The starting design was a nanobody of 118 residues, set against a YdhG-like domain-containing protein from Leuconostoc with all three of its CDR loops touching the target. Every structure and every effect on binding described here was computed rather than measured.

Target sequence: MTPARNFEAYFDDHEIPAQHLAQMQLVRQYVHEIYPAITERVAYAMPGFYPVEGKKATETLLFIMAQKNWLGIYAMPTFNATYQEFLAAEGLQTGKGSIQVPYDYPADKLRQLIGKIILENLRHFDFQVPESVLPFA

Starting nanobody: QVQLVESGGGLVRPGGSLRLSCAASGSDFSLLVLGWYRQAPGKQRELVARINFIGKTDYADSVKGRFTISRDNAKNAVYLQMNSLKPEDTAVYYCNAERIFRKESDYWGQGTQVTVSS

This is the structural model for those sequences.
């Protein structure tokens, strides 16, 4: 009954098909490669990625969640507005802050999307942008 | 600058029901995490129920099975359906909103009194 306390507890939810979980783990891998100091935290029942420990639950760089038909990524609404043409060209459905990523989305494109989101949200919070994130500018 | 206004509180007998409503304005409702908290006299404010922006809910153990939180993004409203009310549910109930991706994130309504008494 307790909400998931960490990513592993969230992923142990047997409602996530193995192929969908593999994509969520791939996002997790890319985030750590792009931003090695990233902090993982489940907040609001969603896996979240934070630039440092001690941030308020609302000060995430992004949340991810398993949806039945897509991987849900929640990023800043300004990201969706700024990259509207890119997202549309990629066939990614969006809302304010939400991006619907197909579970078969190409891995190299997923990595680029994650890097751009991290960069933009770091800038939103006026947080220092590490060298590893700069190539996504 | 989120403004929250609660309504629907009142006096009800044990076993009765009430539905609280909270109207939000001043921000994009679809990106709010919404909740109901309550505070009885002399006690700390406690979480009752919370609903995130994709509809996932969380409840205090004391209200599970009796209370239901819901949201209507088209009406910018969050609701708390309270069934099987008990005297220990007596409190001021507060609507809360948290803005995702913001440092200044927490907003509170003024509260509505719920009294469960024979």
């Amino acid at each position: 009954m307790t909400p998931a306390r960490n990513f592993e507890a969230y992923f142990d939810d047997h409602e996530i098909p193995a192929q969908h979980l593999a994509q969520m783990q791939l996002v997790r891998q890319y985030v750590h490669e792009i931003y090695p100091a990233i902090t993982e935290r489940v907040a609001y029942a969603m896996p979240g990625f934070y630039p440092v420990e001690g941030k308020k639950a609302t000060e995430t760089l992004l949340f991810i969640m398993a949806q039945k038909n897509w991987l849900g990524i929640y990023a800043m609404p300004t990201f969706n507005a700024t990259y509207q043409e890119f997202l549309a060209a990629e066939g990614l459905q969006t809302g304010k802050g939400s991006i619907q990523v197909p579970y078969d989305y190409p891995a190299d494109k997923l990595r680029q999307l994650i890097g751009k989101i991290i960069l933009e949200n770091l800038r939103h919070f006026d947080f220092q942008v590490p060298e590893s994130v700069l190539p996504f500018a | 600058q989120v403004q929250l206004v609660e309504s629907g509180g009142g006096l009800v007998r044990p076993g009765g029901s009430l539905r609280l409503s909270c109207a939000a304005s001043g921000s994009d409702f679809s990106l709010l995490v919404l909740g109901w908290y309550r505070q009885a006299p002399g006690k700390q404010r406690e979480l009752v129920a919370r609903i995130n922006f994709i509809g996932k809910t969380d409840y205090a153990d004391s209200v599970k099975g009796r209370f239901t939180i819901s949201r209507d993004n088209a009406k910018n409203a969050v609701y708390l359906q309270m069934n099987s009310l008990k005297p220990e549910d007596t409190a001021v109930y507060y609507c809360n909103a948290e803005r995702i991706f913001r440092k200044e994130s927490d907003y509170w309504g003024q509260g509505t009194q719920v009294t469960v008494s024979s």

Residues are numbered sequentially along each chain, not by an antibody scheme. The binder's V33, R50, N52, E98 and I100 gathered around Y44, a tyrosine in a target loop. In CDR2, F53 and I54 lay on the target's strand residues M46 and Y74, while CDR1 reached its P77 and K96. CDR3 ran along the target's K56–T60 loop, making backbone hydrogen bonds, and placed F101 among target residues T60, Y74, A75 and M76. Each trial mutated the working design, meaning the best one up to that point.

In trial 1, the F53Y/F101V variant was predicted to engage the target far less strongly than the starting design. It had no reliable pose, so its contacts could not be read. One mutation added a hydroxyl to the ring lying on target M46 and Y74, and the other replaced a well-surrounded ring with a small branched side chain. Either could have been responsible.

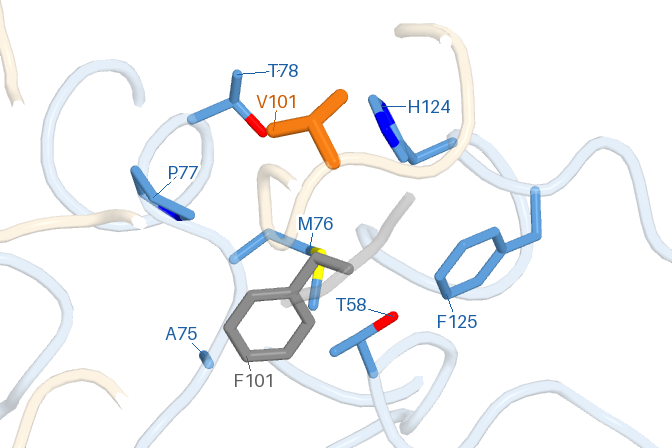
F101V near target T58, A75, M76 and F125, with the old side chain in gray, the new one in orange and target residues in blue. In every panel, a dashed line is a polar contact in that particular model; the text counts only contacts that most of the models share.

Under S105T, in trial 2, the computed affinity fell. The CDR3 serine had rested on target T58 and hydrogen-bonded to it. Threonine keeps the hydroxyl but adds a methyl group, perhaps awkward at such close range, although the pose was too uncertain to show this.

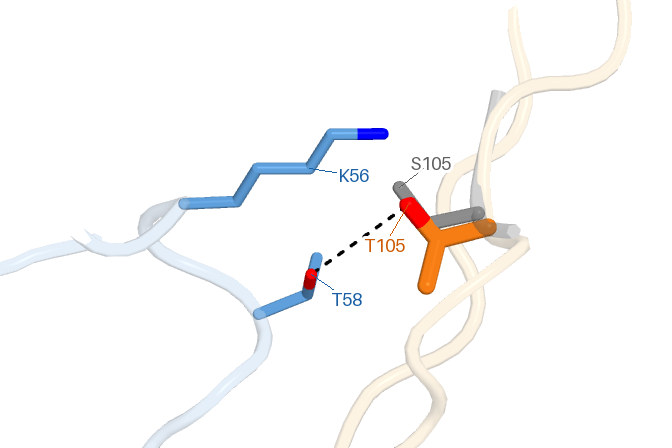
S105T beside target K56 and T58.

With F101N, in trial 3, recognition of the target was expected to deteriorate sharply. Again no dependable pose emerged, but this time position 101 had changed alone. A small polar amide presumably could not replace the phenyl ring against target Y74, A75 and M76.

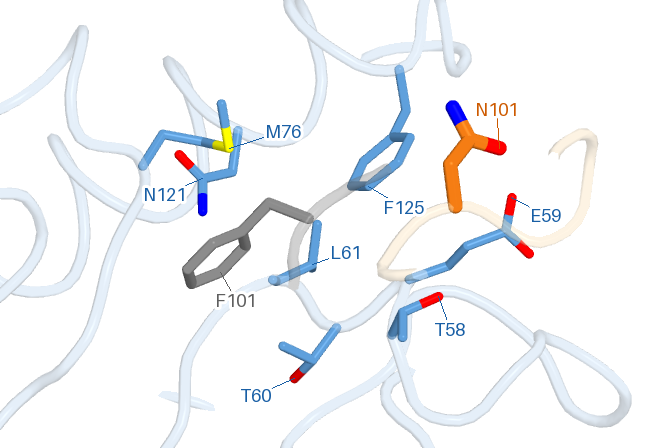
F101N, laid onto the earlier design's pose, near target T58, T60, M76 and F125.

In trial 4, the R50F variant was predicted to bind more tightly, and it became the working design. The CDR2 arginine had touched only target Y44. Phenylalanine covered both Y44 and A45, and the binder's framework residue L47 gained a contact with target M1. A flat, uncharged ring probably suited this tyrosine and alanine patch better than a flexible cation did.

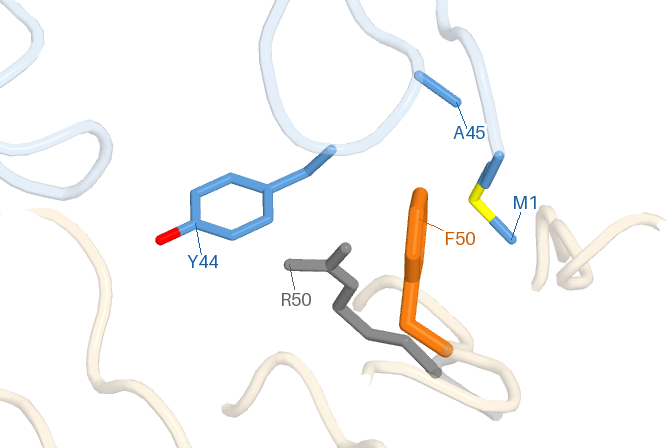
R50F with target M1, Y44 and A45.

For F50L/F101Y, in trial 5, the computed verdict was weaker binding. Leucine lost target A45 and only grazed Y44. Tyrosine kept the contacts of F101 and added hydrogen bonds to the backbone of target Y74 and A75. Those bonds did not rescue the pair, though the tyrosine's own effect could not be separated.

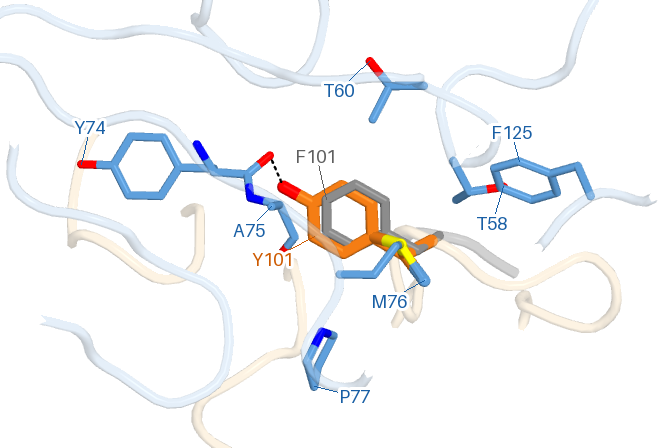
F101Y among target T60, Y74, A75, M76 and P77.

In trial 6, F101L seemed to diminish the modelled affinity. Leucine kept the backbone bond to target T58 but traded contact with P77 for F125. The binder's neighboring R102 and K103 lost their backbone hydrogen bonds to target T58 and K56. Hydrophobicity alone was apparently not enough, and the ring may have helped hold CDR3 in place.

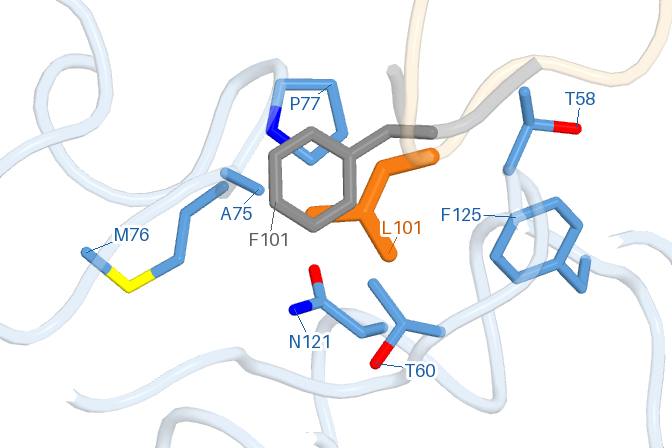
F101L among target T58, T60, M76, P77 and F125.

The L31W/F101I variant of trial 7 was predicted to engage the target less strongly than the working design. In CDR1, tryptophan gave up target P77 for Y74, K96 and G97. Isoleucine also left P77, touching N121 and F125 instead. The binder's K103 gained a salt bridge to target D126, but it and R102 lost the same backbone bonds as with leucine. That echo suggested a cost at position 101, without clearing L31W.

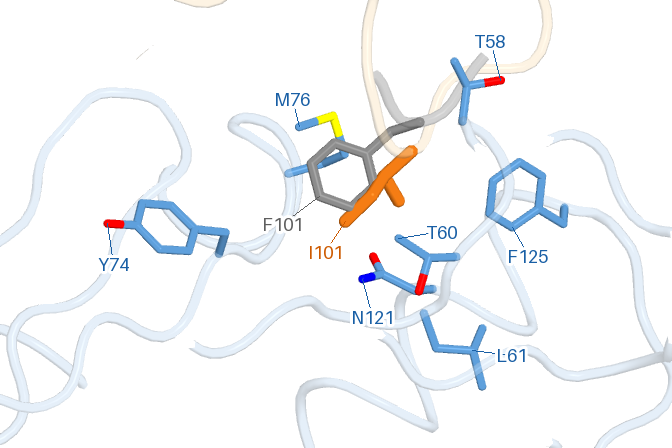
F101I among target T58, T60, M76, N121 and F125.

Under F50I/E98Y, in trial 8, the computed affinity dropped steeply. Isoleucine reached target Y44 but not A45. At position 98 in CDR3, tyrosine lay against target Y44 and T58 but lacked the glutamate's hydrogen bond to Y44. The pair thus removed both a ring and a polar partner from around one target tyrosine, a plausible reason for so large a loss.

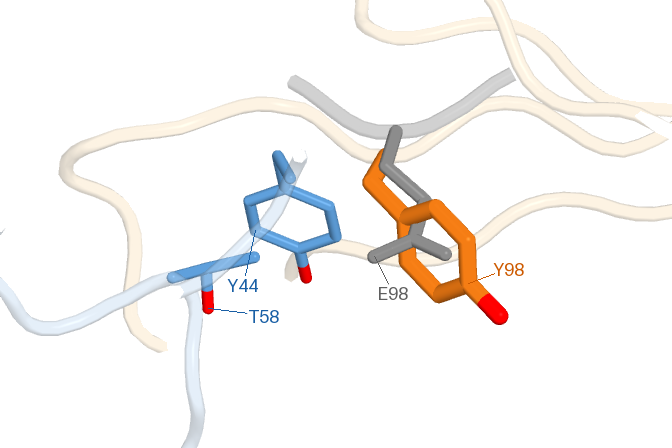
E98Y beside target Y44 and T58.

With D28P/F50L, in trial 9, recognition was expected to deteriorate. The CDR1 aspartate had formed a salt bridge with target K96, whereas the uncharged proline made no lasting contact. Leucine at 50 again missed target A45. Both losses could have contributed.

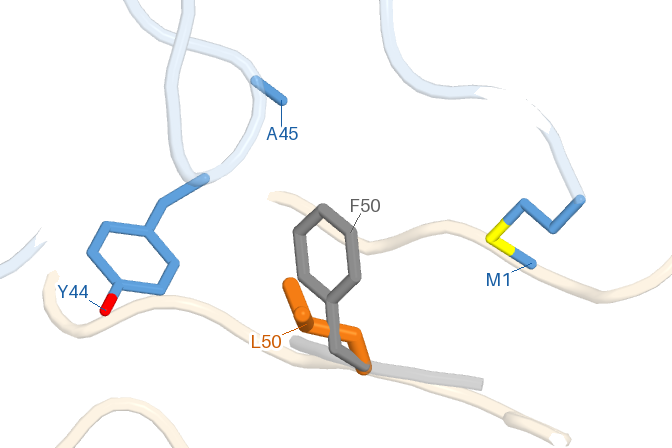
F50L with target M1, Y44 and A45.

In trial 10, the D58E/E98D variant was predicted to bind more tightly, and both mutations were carried forward. Each kept a negative charge and altered its reach. The longer E58 in CDR2 lay on target P3 and A45 instead of M1, which the binder's L47 also left. The shorter D98 kept the hydrogen bond to target Y44 and added contact with T58. A better fit of either acid could explain the gain.

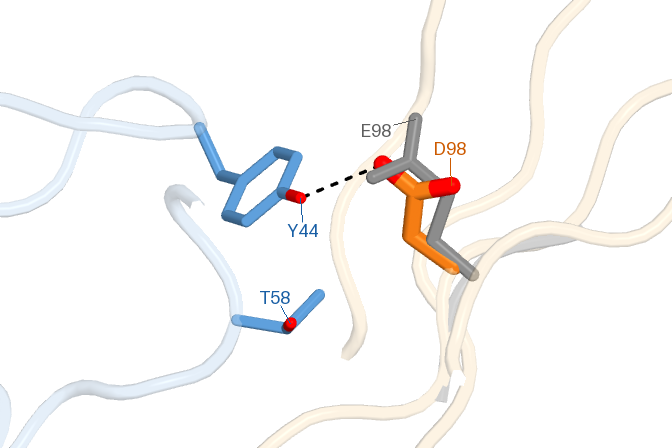
E98D beside target Y44 and T58.

For S105Y, in trial 11, the computed verdict was a loss of affinity. Tyrosine gave up the serine's hydrogen bond and close contact with target T58, and merely brushed target K56. The binder's K103 lost its backbone bond to that lysine, and D61 its bond to target M1. Together with S105T, this suggested little tolerance for anything larger than serine.

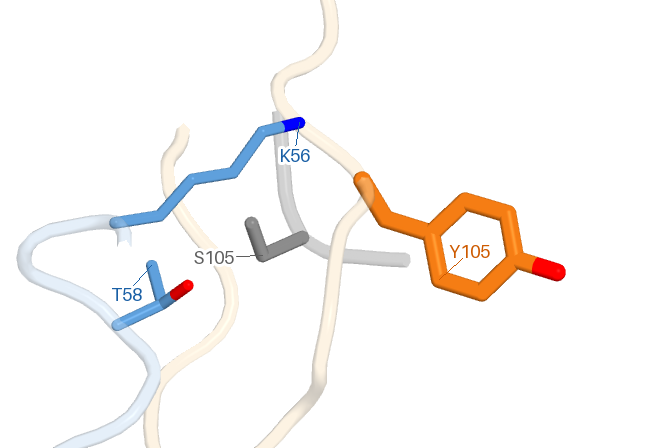
S105Y beside target K56 and T58.

In trial 12, F101W seemed to enhance the modelled affinity, and it entered the working design. Tryptophan retained the backbone bond to target T58 and the packing on T60, A75 and M76, and extended to Y74, P77 and F125. Its hydrogen bond to target H124 was gone, but a new one reached the backbone of T60. The larger indole probably filled this site more completely than the phenyl ring had.

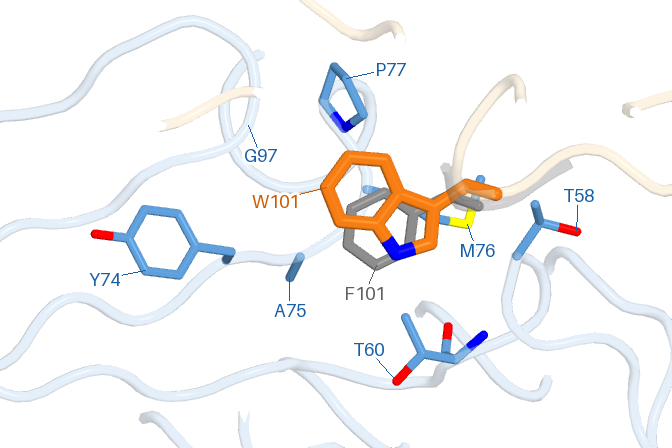
F101W among target T58, T60, Y74, A75, M76 and P77.

The K56I/I100L variant of trial 13 was predicted to engage the target more strongly, and it became the working design. The binder's K56, in CDR2, had only skimmed target A45, M65 and Q67. Isoleucine settled on M65, taking over a contact from the binder's I54. In CDR3, L100 kept target Y44 but let go of T58. A nonpolar side chain against methionine offered a plausible explanation, but neither mutation was tested alone.

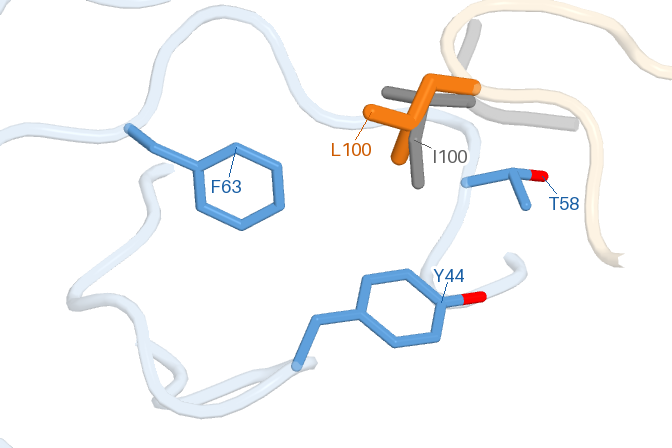
I100L near target Y44, T58 and F63.

Under F50L/L100P, in trial 14, the computed affinity declined. Leucine at 50 lost target A45 once more, and proline, which also constrains the backbone, scarcely reached Y44. The binder's Y59 and D61 made new hydrogen bonds to target M1 and T2, but these apparently did not offset the thinner packing around Y44.

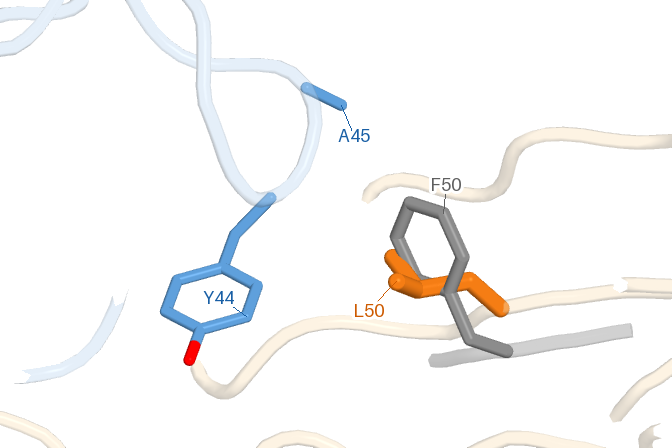
F50L with target Y44 and A45.

With L31E, in trial 15, recognition was expected to worsen. The CDR1 leucine had lain against target P77 and K96. Glutamate made only glancing contact with P77 and formed no salt bridge to the lysine. The position seemed to benefit more from nonpolar packing than from a complementary charge.

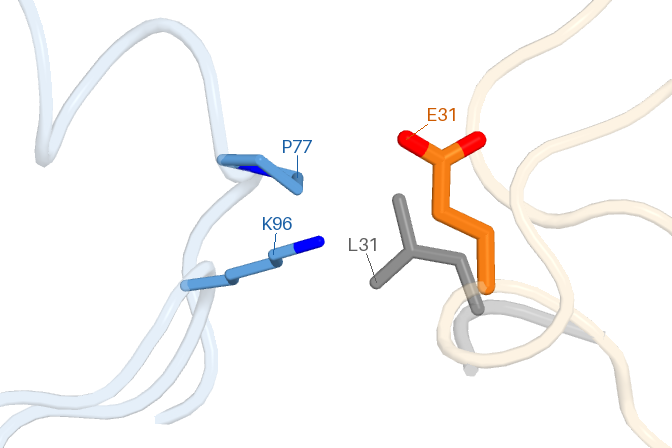
L31E near target P77 and K96.

In trial 16, the D98I/R99E variant was predicted to bind less tightly than the working design. Isoleucine still touched target Y44 but could not hydrogen-bond to it, and it lost T58. Position 99 in CDR3 was marginal to target T58 with either charge. New contacts elsewhere included the binder's L100 on target F63. The missing bond to Y44 was the likelier cause, as it had also vanished with E98Y, but the charge reversal could not be excluded.

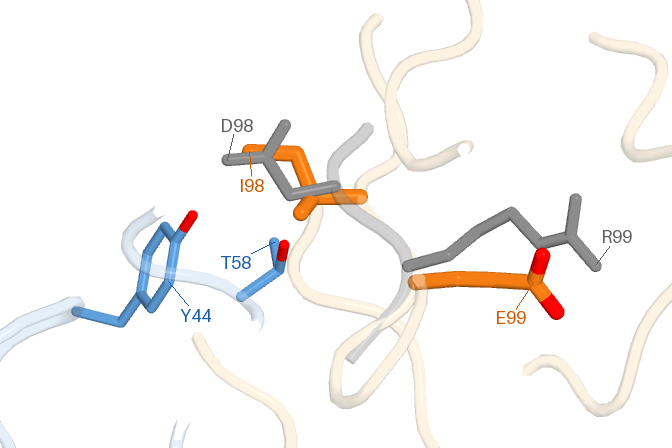
D98I/R99E near target Y44 and T58.

The best design overall was the one from trial 13, carrying R50F/K56I/D58E/E98D/I100L/F101W. It was predicted to bind far better than the starting design, and its interface was modelled with confidence.

Final nanobody: QVQLVESGGGLVRPGGSLRLSCAASGSDFSLLVLGWYRQAPGKQRELVAFINFIGITEYADSVKGRFTISRDNAKNAVYLQMNSLKPEDTAVYYCNADRLWRKESDYWGQGTQVTVSS

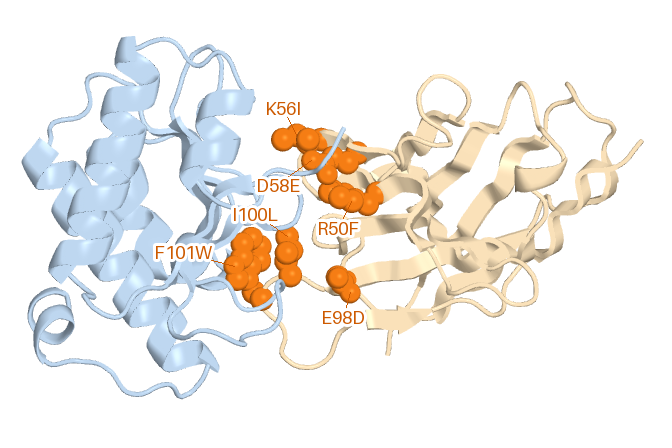
The whole final complex, with the target pale blue, the binder pale orange and the side chains that differ from the start as orange spheres.

The predictions favored a binder built around two sites on this target. At target Y44 and A45, they favored phenylalanine at binder position 50, a hydrogen-bonding acid at 98 and an aliphatic side chain at 100. At the site lined by target T60, Y74–P77 and F125, they favored a large aromatic at binder position 101, with tryptophan the best of those tried, and an intact set of CDR3 backbone bonds to target K56 and T58.

Around these sites, the favored design had leucine at 31 against target P77, serine at 105 beside T58 and nonpolar CDR2 residues over M46, M65 and Y74. Its I56, its E58 near target P3 and A45, and its D28 paired with target K96 had support only from paired mutations. The predictions argued against small polar or aliphatic residues at 101, added bulk at 105 and glutamate at 31. Less certainly, since these were never tried alone, they also disfavored aliphatic residues at 50, loss of the acid at 98, and proline at 28 or 100.